# Shaping a minibinder against a BTB domain-containing protein

The starting design was a 69-residue minibinder with three helices, set against the C-terminal helices and loops of its target, a BTB domain-containing protein from sordariomyceta. The target sequence may represent just one domain of that protein.

Target sequence: MTNATVSQILDIVPDGDIILVVGPDKTKLRVKSMLLMAASKPFLAMLRLNWKEGHDMQQQNGPHEVSLPDDNATAMEIICAVIHFQNDKIPQTLPASDVLAVALAADKYDFLNAI

Starting design: MSAFEKALKEILKDAKGDLTIEEIRDLFKKAIVAFAEKEEGFEEDYDKEDYEDFIKDLAKVLKFFRLMQ

Structure prediction before any mutation:
């Protein structure tokens, strides 16, 4: 409901089943939970309850939101674009501050260790 | 501040402006080689197991940037 803060949902993929709500600005990213879980053991652990037990019996009302208030929204947007194979959403250049943020997030969530 | 974050800041300290993905990959490749050659690079703040974990963390980050073609 905020008119001053952008609360638009950024579709990494339009058919995503969850929304990540990232950082202090609560940036919303629509993503596929299966791809996050396949790419990240921390996300697998975090999301398994909603994927397994909440699917039908929890009566989910619209896409499930997952709050990540301590994470960098730019970093998560880039990482999610990569793991969803959205090459047109991957920037060709990054400032050093974004490189740092991406590296920290990729390490925090152990992205692509299972690959 | 973790040792991994310290190392990342050191790797990036001289970067000016925007970096291409290729430049980013080259920076991490060079960092991995430099740390592997020293074996004892951050020994002040690390034991041997922490150092090996640090190298693994850098390699995972490089792998991620390799996917950003």
């Amino acid at each position: 409901m905020t008119n001053a803060t952008v609360s638009q949902i950024l579709d990494i993929v339009p058919d995503g089943d969850i929304i990540l709500v990232v950082g202090p600005d609560k940036t919303k990213l629509r993503v596929k939970s299966m791809l996050l879980m396949a790419a990240s053991k921390p996300f697998l652990a975090m999301l398994r309850l909603n994927w397994k037990e909440g699917h039908d019996m929890q009566q989910q009302n619209g896409p499930h939101e997952v709050s990540l208030p301590d994470d960098n929204a730019t970093a998560m947007e880039i990482i999610c674009a990569v793991i969803h194979f959205q090459n047109d959403k991957i920037p060709q250049t990054l400032p050093a501050s974004d490189v740092l943020a991406v590296a920290l997030a990729a390490d925090k969530y152990d992205f692509l260790n299972a690959i | 501040m973790s040792a991994f974050e310290k190392a990342l800041k050191e790797i990036l300290k001289d970067a000016k402006g925007d970096l291409t993905i290729e430049e980013i990959r080259d920076l991490f490749k060079k960092a991995i080689v430099a740390f592997a050659e020293k074996e004892e690079g951050f020994e002040e703040d690390y034991d041997k197991e922490d150092y090996e974990d640090f190298i693994k963390d850098l390699a995972k980050v490089l792998k991620f940037f390799r996917l950003m073609q």

Binder helix 1 laid Leu8 and Leu12 on a nonpolar face formed by target Val99, Leu100, Ala103 and Leu104. Next, binder Leu19 and Ile21 made backbone hydrogen bonds with target Leu94 and Gln92, respectively. Helix 3 placed Phe64 in a hydrophobic pocket and ran past the target's acidic Asp107 and Asp110.

All structures here were generated computationally, and effects on binding were predicted from those models rather than measured. At each step, binder mutations were made in the working design, the best found so far, and compared with it.

## The hydrophobic pocket and the backbone pairing

Step 1 combined K9R, L19E, I24V and F64Y. Lys9 had touched target Leu100, Leu19 had paired with Leu94, and Ile24 had rested on Leu94 and Val99. Phe64 had occupied the pocket lined by target Ile79, Val82, Val102 and Leu112. The variant greatly underperformed the starting design in silico and was dropped. It could not be placed reliably on the target. Burying a tyrosine hydroxyl among nonpolar side chains was a plausible cost, although the other mutations may have contributed.

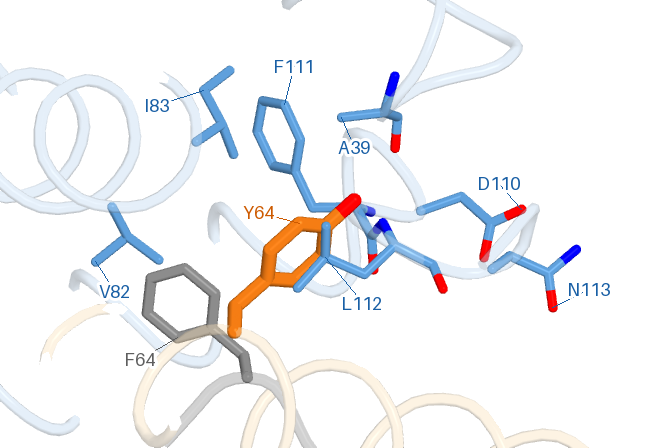
F64Y is overlaid on the earlier pose near target Val82, Phe111 and Leu112, with the old side chain gray, the new one orange and target residues blue. Each close-up shows one of several predicted models, with close polar atoms joined by dashes; the discussion ignores those that don't recur across predictions.

Step 2 changed the loop after helix 1 with A15F, L19Q and T20Q. Ala15 had grazed target Ala96, Leu19 had bonded to Leu94, and Thr20 had brushed Gln92 and Thr93. In silico the result was about level with the starting design, which was retained. Phe15 reached target Pro95, Ala96 and Val99, and Gln20 leaned on Thr93, but binder Met68 lost target Val82. Gln19 kept the bond to Leu94, as suits an interaction made by the main chain. Extra packing around this loop brought no evident net gain.

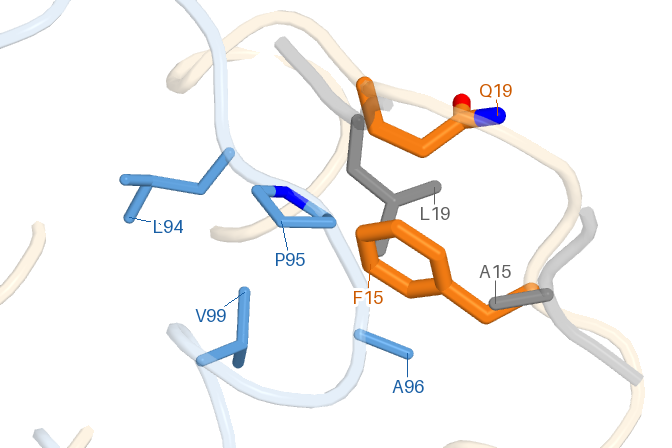
L19Q and A15F are shown with target Leu94, Pro95, Ala96 and Val99.

Step 3 introduced E5L, I21S and K63M. Glu5 had lain against target Leu104, Ile21 had both touched and paired with Gln92, and Lys63 had hydrogen-bonded to the backbone of Leu112. This combination underperformed in silico by a wide margin and was discarded. Leu5 still met Leu104, but the hydrogen bonds at positions 21 and 63 disappeared. The binder shifted, drawing Phe4 off target Asp107 and Leu8 off Leu100 and Ala103. Those bonds may have helped hold it in register.

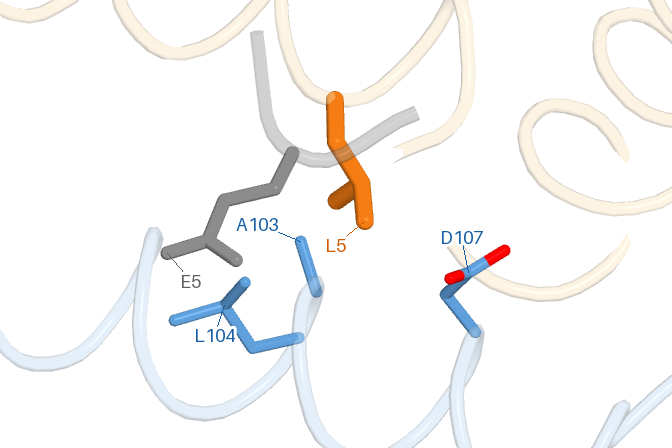
E5L appears beside target Ala103, Leu104 and Asp107, with the old binder laid onto the new pose.

Step 4 paired K9S, at the contact with target Leu100, with F64H, in the pocket around Val82 and Leu112. The pair heavily underperformed in silico, leaving the starting design in place. No dependable binding arrangement emerged. Histidine's ring nitrogens favor hydrogen-bond partners that this pocket probably could not supply, though shortening Lys9 may also have mattered.

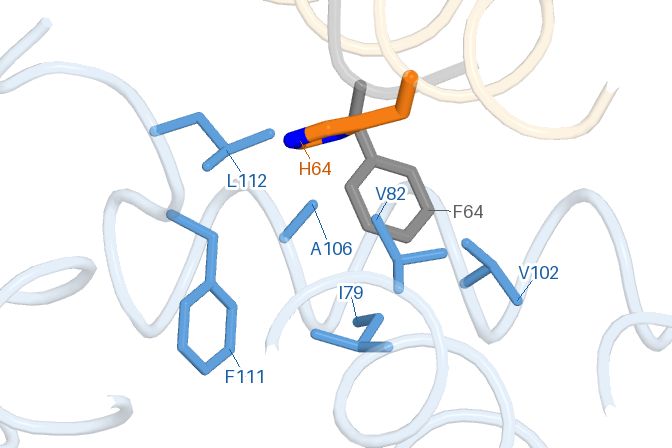
F64H is shown among target Ile79, Val82, Val102 and Leu112.

Step 5 made Y51T, D57S, K60M and F64L, all in helix 3. Tyr51 had made no lasting target contact, Asp57 had sat near the like-charged Asp107, Lys60 had formed a salt bridge with Asp110, and Phe64 had filled the pocket. The variant outperformed the start in silico and became the working design. Ser57 now hydrogen-bonded to target Asp107, while Met60 lay across Asp107, Asp110, Phe111 and Asn113. Leu64 kept target Ile79, Val82 and Leu112 without reaching Val102, and Thr51 stayed off the interface. Relief of charge repulsion and broader packing probably outweighed the lost salt bridge, but no single mutation could be credited.

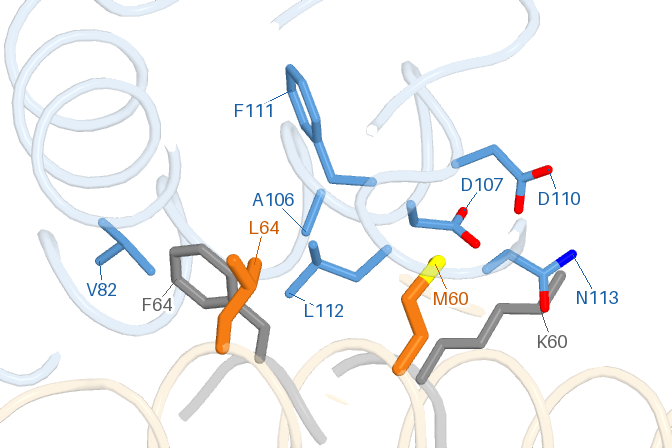
F64L and K60M are shown with target Val82, Asp107, Asp110, Phe111 and Leu112.

## Helices 2 and 3 against the nonpolar surface

Step 6 tested I24Q and K56N. Ile24 had covered target Leu94 and Val99, whereas Lys56 had only skimmed Asn113. In silico, the variant underperformed severely and was set aside. Its position on the target was uncertain. The likelier cause was Gln24, which put a polar amide where a hydrocarbon had met a hydrophobic patch.

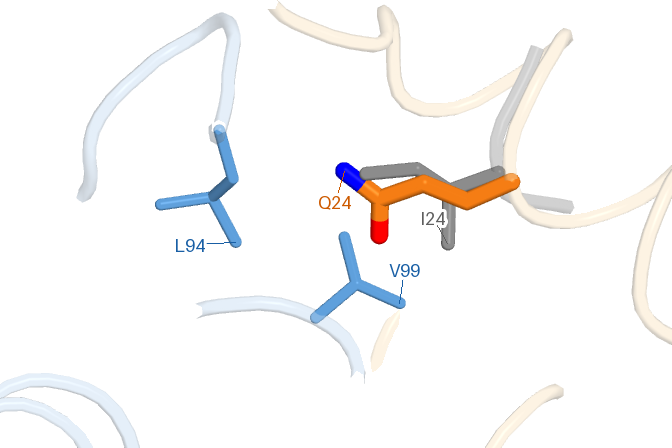
I24Q is shown beside target Leu94 and Val99.

Step 7 brought together E5P, K9R, I21K and L64V. Glu5 and Lys9 had touched target Leu104 and Leu100, Ile21 had paired with Gln92, and Leu64 had sat in the pocket. The set was rejected after greatly underperforming in silico. Pro5 and Arg9 kept their neighbors, but Lys21 lost the backbone bond. Val64 retained only target Leu112, and binder Met68 slipped off Val82. Valine was probably too short for the pocket, and proline may also have strained helix 1.

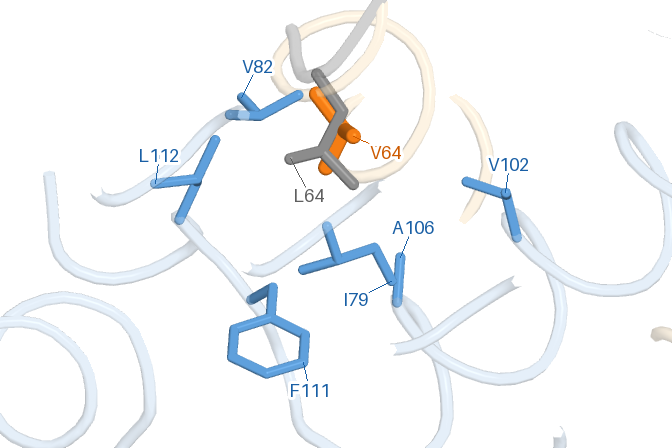
L64V is shown with target Ile79, Val82, Val102 and Leu112.

Step 8 comprised F4Y, K56V, K63R and Q69E. Phe4 had rested on target Asp107, Lys56 had grazed Asn113, and Lys63 and Gln69 had hydrogen-bonded to Leu112 and Asn87. The variant roughly matched the working design in silico and was not adopted. Tyr4 and Val56 behaved like their predecessors, and Arg63 still touched Leu112, but the bonds at 63 and 69 were gone. Binder Met60 and Phe65 also lost target Asp107 and Val99, respectively. The hydrogen bonds at this edge therefore seemed dispensable.

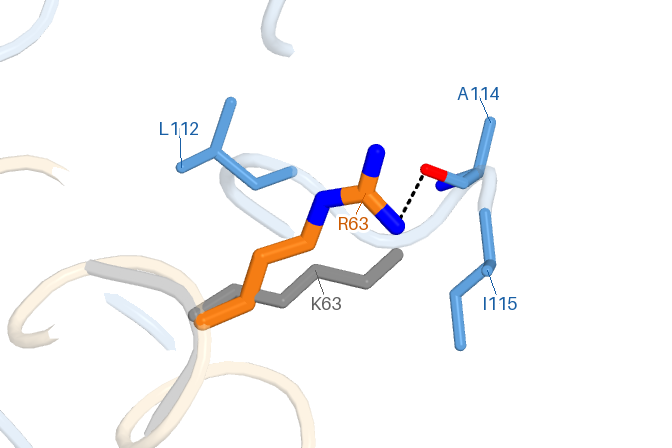
K63R is shown near target Leu112, Ala114 and Ile115.

## Helix 1 and the margins of the interface

Step 9 introduced L8V, K9R and A34H. Leu8 had spanned target Leu100, Ala103 and Leu104, Lys9 had touched Leu100, and Ala34 had lacked a regular partner on the target. Together they outperformed the working design in silico and were carried forward. Val8 gave up Leu104, while binder Phe4 gained both Ala103 and Leu104. Arg9 stayed on Leu100, and His34 remained outside the interface. The smaller valine may have let the neighboring ring settle onto the target helix, although it was not tested alone.

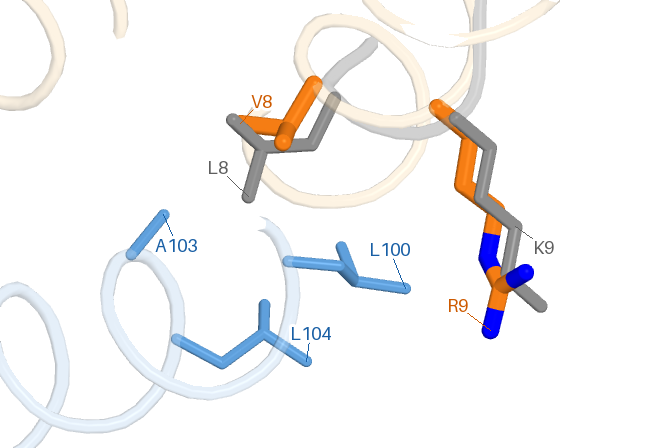
L8V and K9R are shown against target Leu100, Ala103 and Leu104.

Step 10 made K56R and L58T, at positions that had no persistent target contact in the working design. The pair underperformed in silico and was not kept. Arg56 merely brushed target Asn113 and Thr58 gained no partner, so the contacts did not explain the decline. Threonine, a poorer helix former than leucine, may have weakened helix 3.

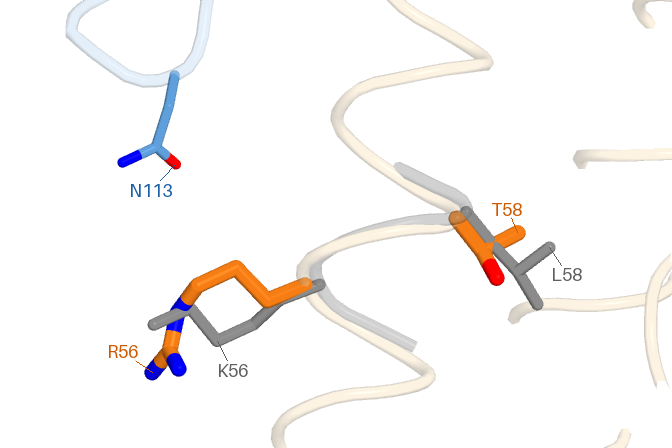
K56R and L58T are shown with target Asn113.

Step 11 made A7I in helix 1 and D47T in a loop, again at positions without a persistent target contact. This variant outperformed the working design in silico and replaced it. Neither new side chain engaged the target, although binder Phe65 now reached target Leu94. A small adjustment within the binder was possible, but the cause remained unclear.

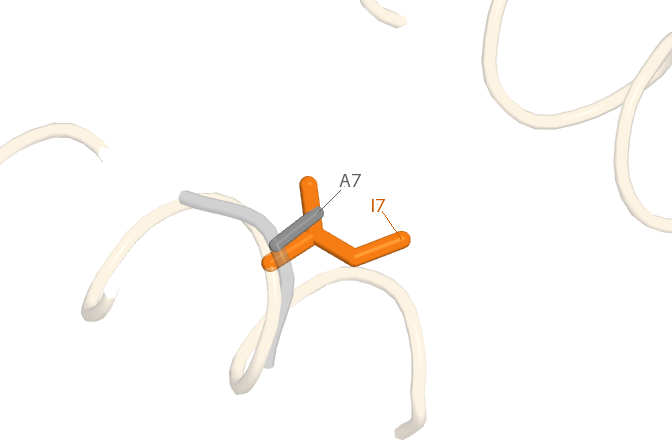
A7I is shown with no target residue close enough to be drawn.

## The pocket and its acidic rim

Step 12 combined T20L and L64R. Thr20 had lightly touched target Gln92 and Thr93, and Leu64 had nestled against Ile79, Val82 and Leu112. The mutant underperformed drastically in silico, so the working design stood. Modelling gave no trustworthy complex. Arginine was the main suspect, since burying a charge in a nonpolar pocket is costly.

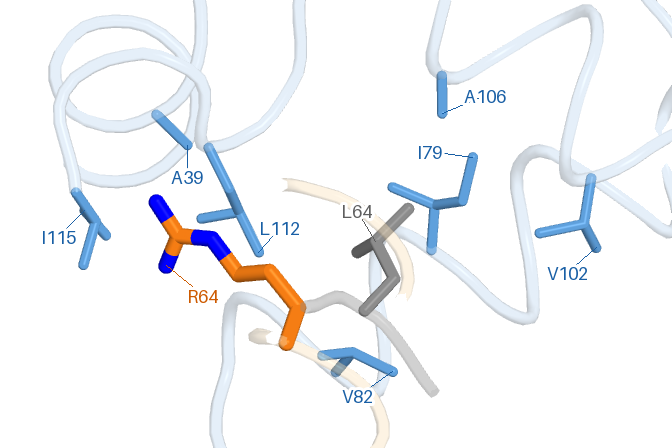
L64R is overlaid on the earlier pose among target Ile79, Val82, Val102 and Leu112.

Step 13 tested E5R, L12I, F28V and L64W. Glu5 had contacted target Leu104, Leu12 had covered Ala96, Val99 and Leu100, Phe28 had touched Val99, and Leu64 had held the pocket. In silico the combination underperformed by a large margin, and it was dropped. No convincing placement was found. Tryptophan may have overfilled the pocket, while the β-branched residues at 12 and 28 could have disturbed packing around target Val99.

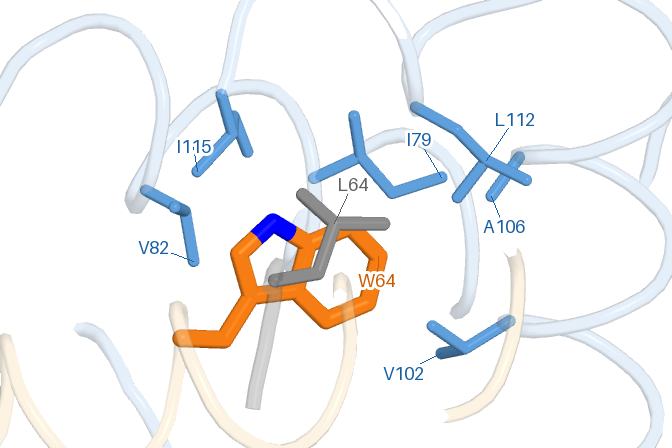
L64W is shown with target Ile79, Val82, Val102 and Leu112.

Step 14 paired F28I with M60W. Phe28 had leaned on target Val99, and Met60 had stretched over Asp107, Asp110, Phe111 and Asn113. The variant strongly underperformed in silico and was discarded. Ile28 no longer reached the target consistently, and Trp60 kept only Asp110. A rigid indole probably fitted this rim poorly, and removing the Phe28 ring may have loosened both the interface and the binder's core.

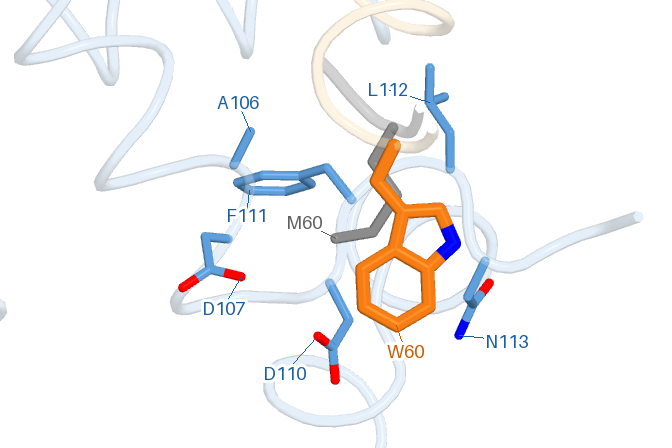
M60W is shown beside target Asp107, Asp110, Phe111 and Asn113.

Step 15 introduced D18K, S57Q and M60E. Asp18 had touched target Leu94 and Pro95, Ser57 had bonded to Asp107, and Met60 had covered the rim. Performance in silico was essentially unchanged, and the working design was kept. Lys18 added target Thr93, and Gln57 preserved the Asp107 bond. Glu60 sat near the like charges of Asp107 and Asp110 but hydrogen-bonded to the backbone of Phe111. Binder Phe4 and Phe65 lost target Ala103 and Leu94, respectively. Gains and penalties may have cancelled.

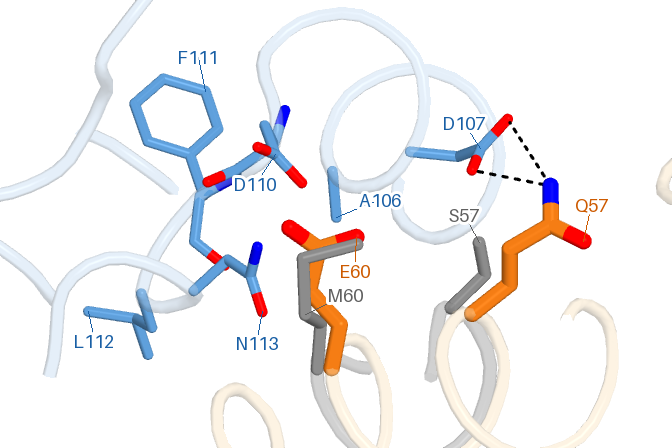
M60E and S57Q are shown with target Asp107, Asp110 and Phe111.

Step 16 comprised R9M, T20L, M60T and K63M. Arg9 had rested on target Leu100, Thr20 had grazed Gln92 and Thr93, Met60 had lain along the rim, and Lys63 had bonded to Leu112. The variant ran about even with the working design in silico and did not replace it. Met9 kept Leu100 and Leu20 settled on Thr93, while Thr60 and Met63 made only glancing contacts. Binder Ile21 gained target Leu94, and Phe28 took over Ala103 from Phe4. Unless these gains masked a loss, neither Met60 nor Lys63 was essential, which pointed toward I21S or E5L in step 3.

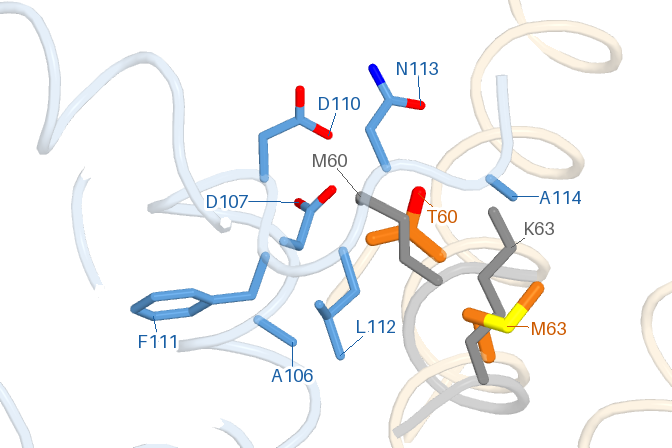
M60T and K63M are shown near target Asp110, Phe111, Leu112 and Asn113.

## Across the hydrophobic face

Step 17 combined E5F, D18E, I24E and L67A. Glu5 had touched target Leu104, Asp18 had met Leu94 and Pro95, Ile24 had covered Leu94 and Val99, and Leu67 had rested on Val82. The variant greatly underperformed in silico and was rejected. It could not be positioned with any certainty. A carboxylate at 24 probably suited the nonpolar patch no better than glutamine had, and trimming Leu67 may have added to the loss.

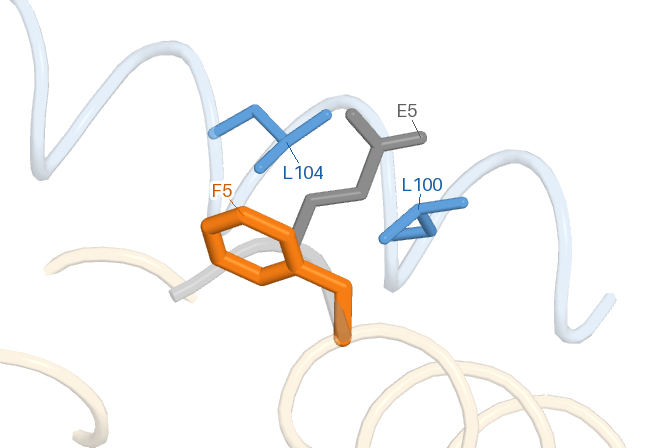
E5F is overlaid on the earlier pose beside target Leu100 and Leu104.

## The whole interface

The best design overall came from step 11 and far outperformed the start in silico. It carried Y51T, D57S, K60M and F64L from step 5, L8V, K9R and A34H from step 9, and A7I and D47T from step 11.

Final design: MSAFEKIVREILKDAKGDLTIEEIRDLFKKAIVHFAEKEEGFEEDYTKEDTEDFIKSLAMVLKLFRLMQ

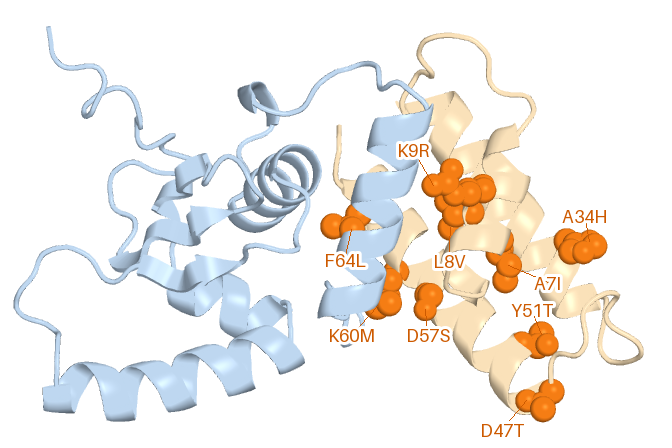
The final complex is shown with the target pale blue, the binder pale orange and side chains that differ from the start as orange spheres.

Because mutations always came in groups, the preferences at single positions were inferences. The predictions favored a hydrophobic center, with leucine or phenylalanine at binder position 64 against target Ile79, Val82 and Leu112, supported by binder Phe65, Leu67 and Met68. They also favored binder Ile24 and Phe28 over target Val99, binder Phe4, Val8 and Leu12 along the same target helix, and intact backbone pairing from positions 19 and 21 to target Leu94 and Gln92.

At the acidic rim, the models favored a neutral hydrogen-bonding residue at binder position 57. Position 60 held methionine in the best design but also accommodated glutamate or threonine, and positions 9, 20 and 63 tolerated some variety. The predictions argued against polar or charged residues at 24 and 64, a side chain as small as valine or as large as tryptophan at 64, tryptophan at 60, and giving up Ile21 or Phe28.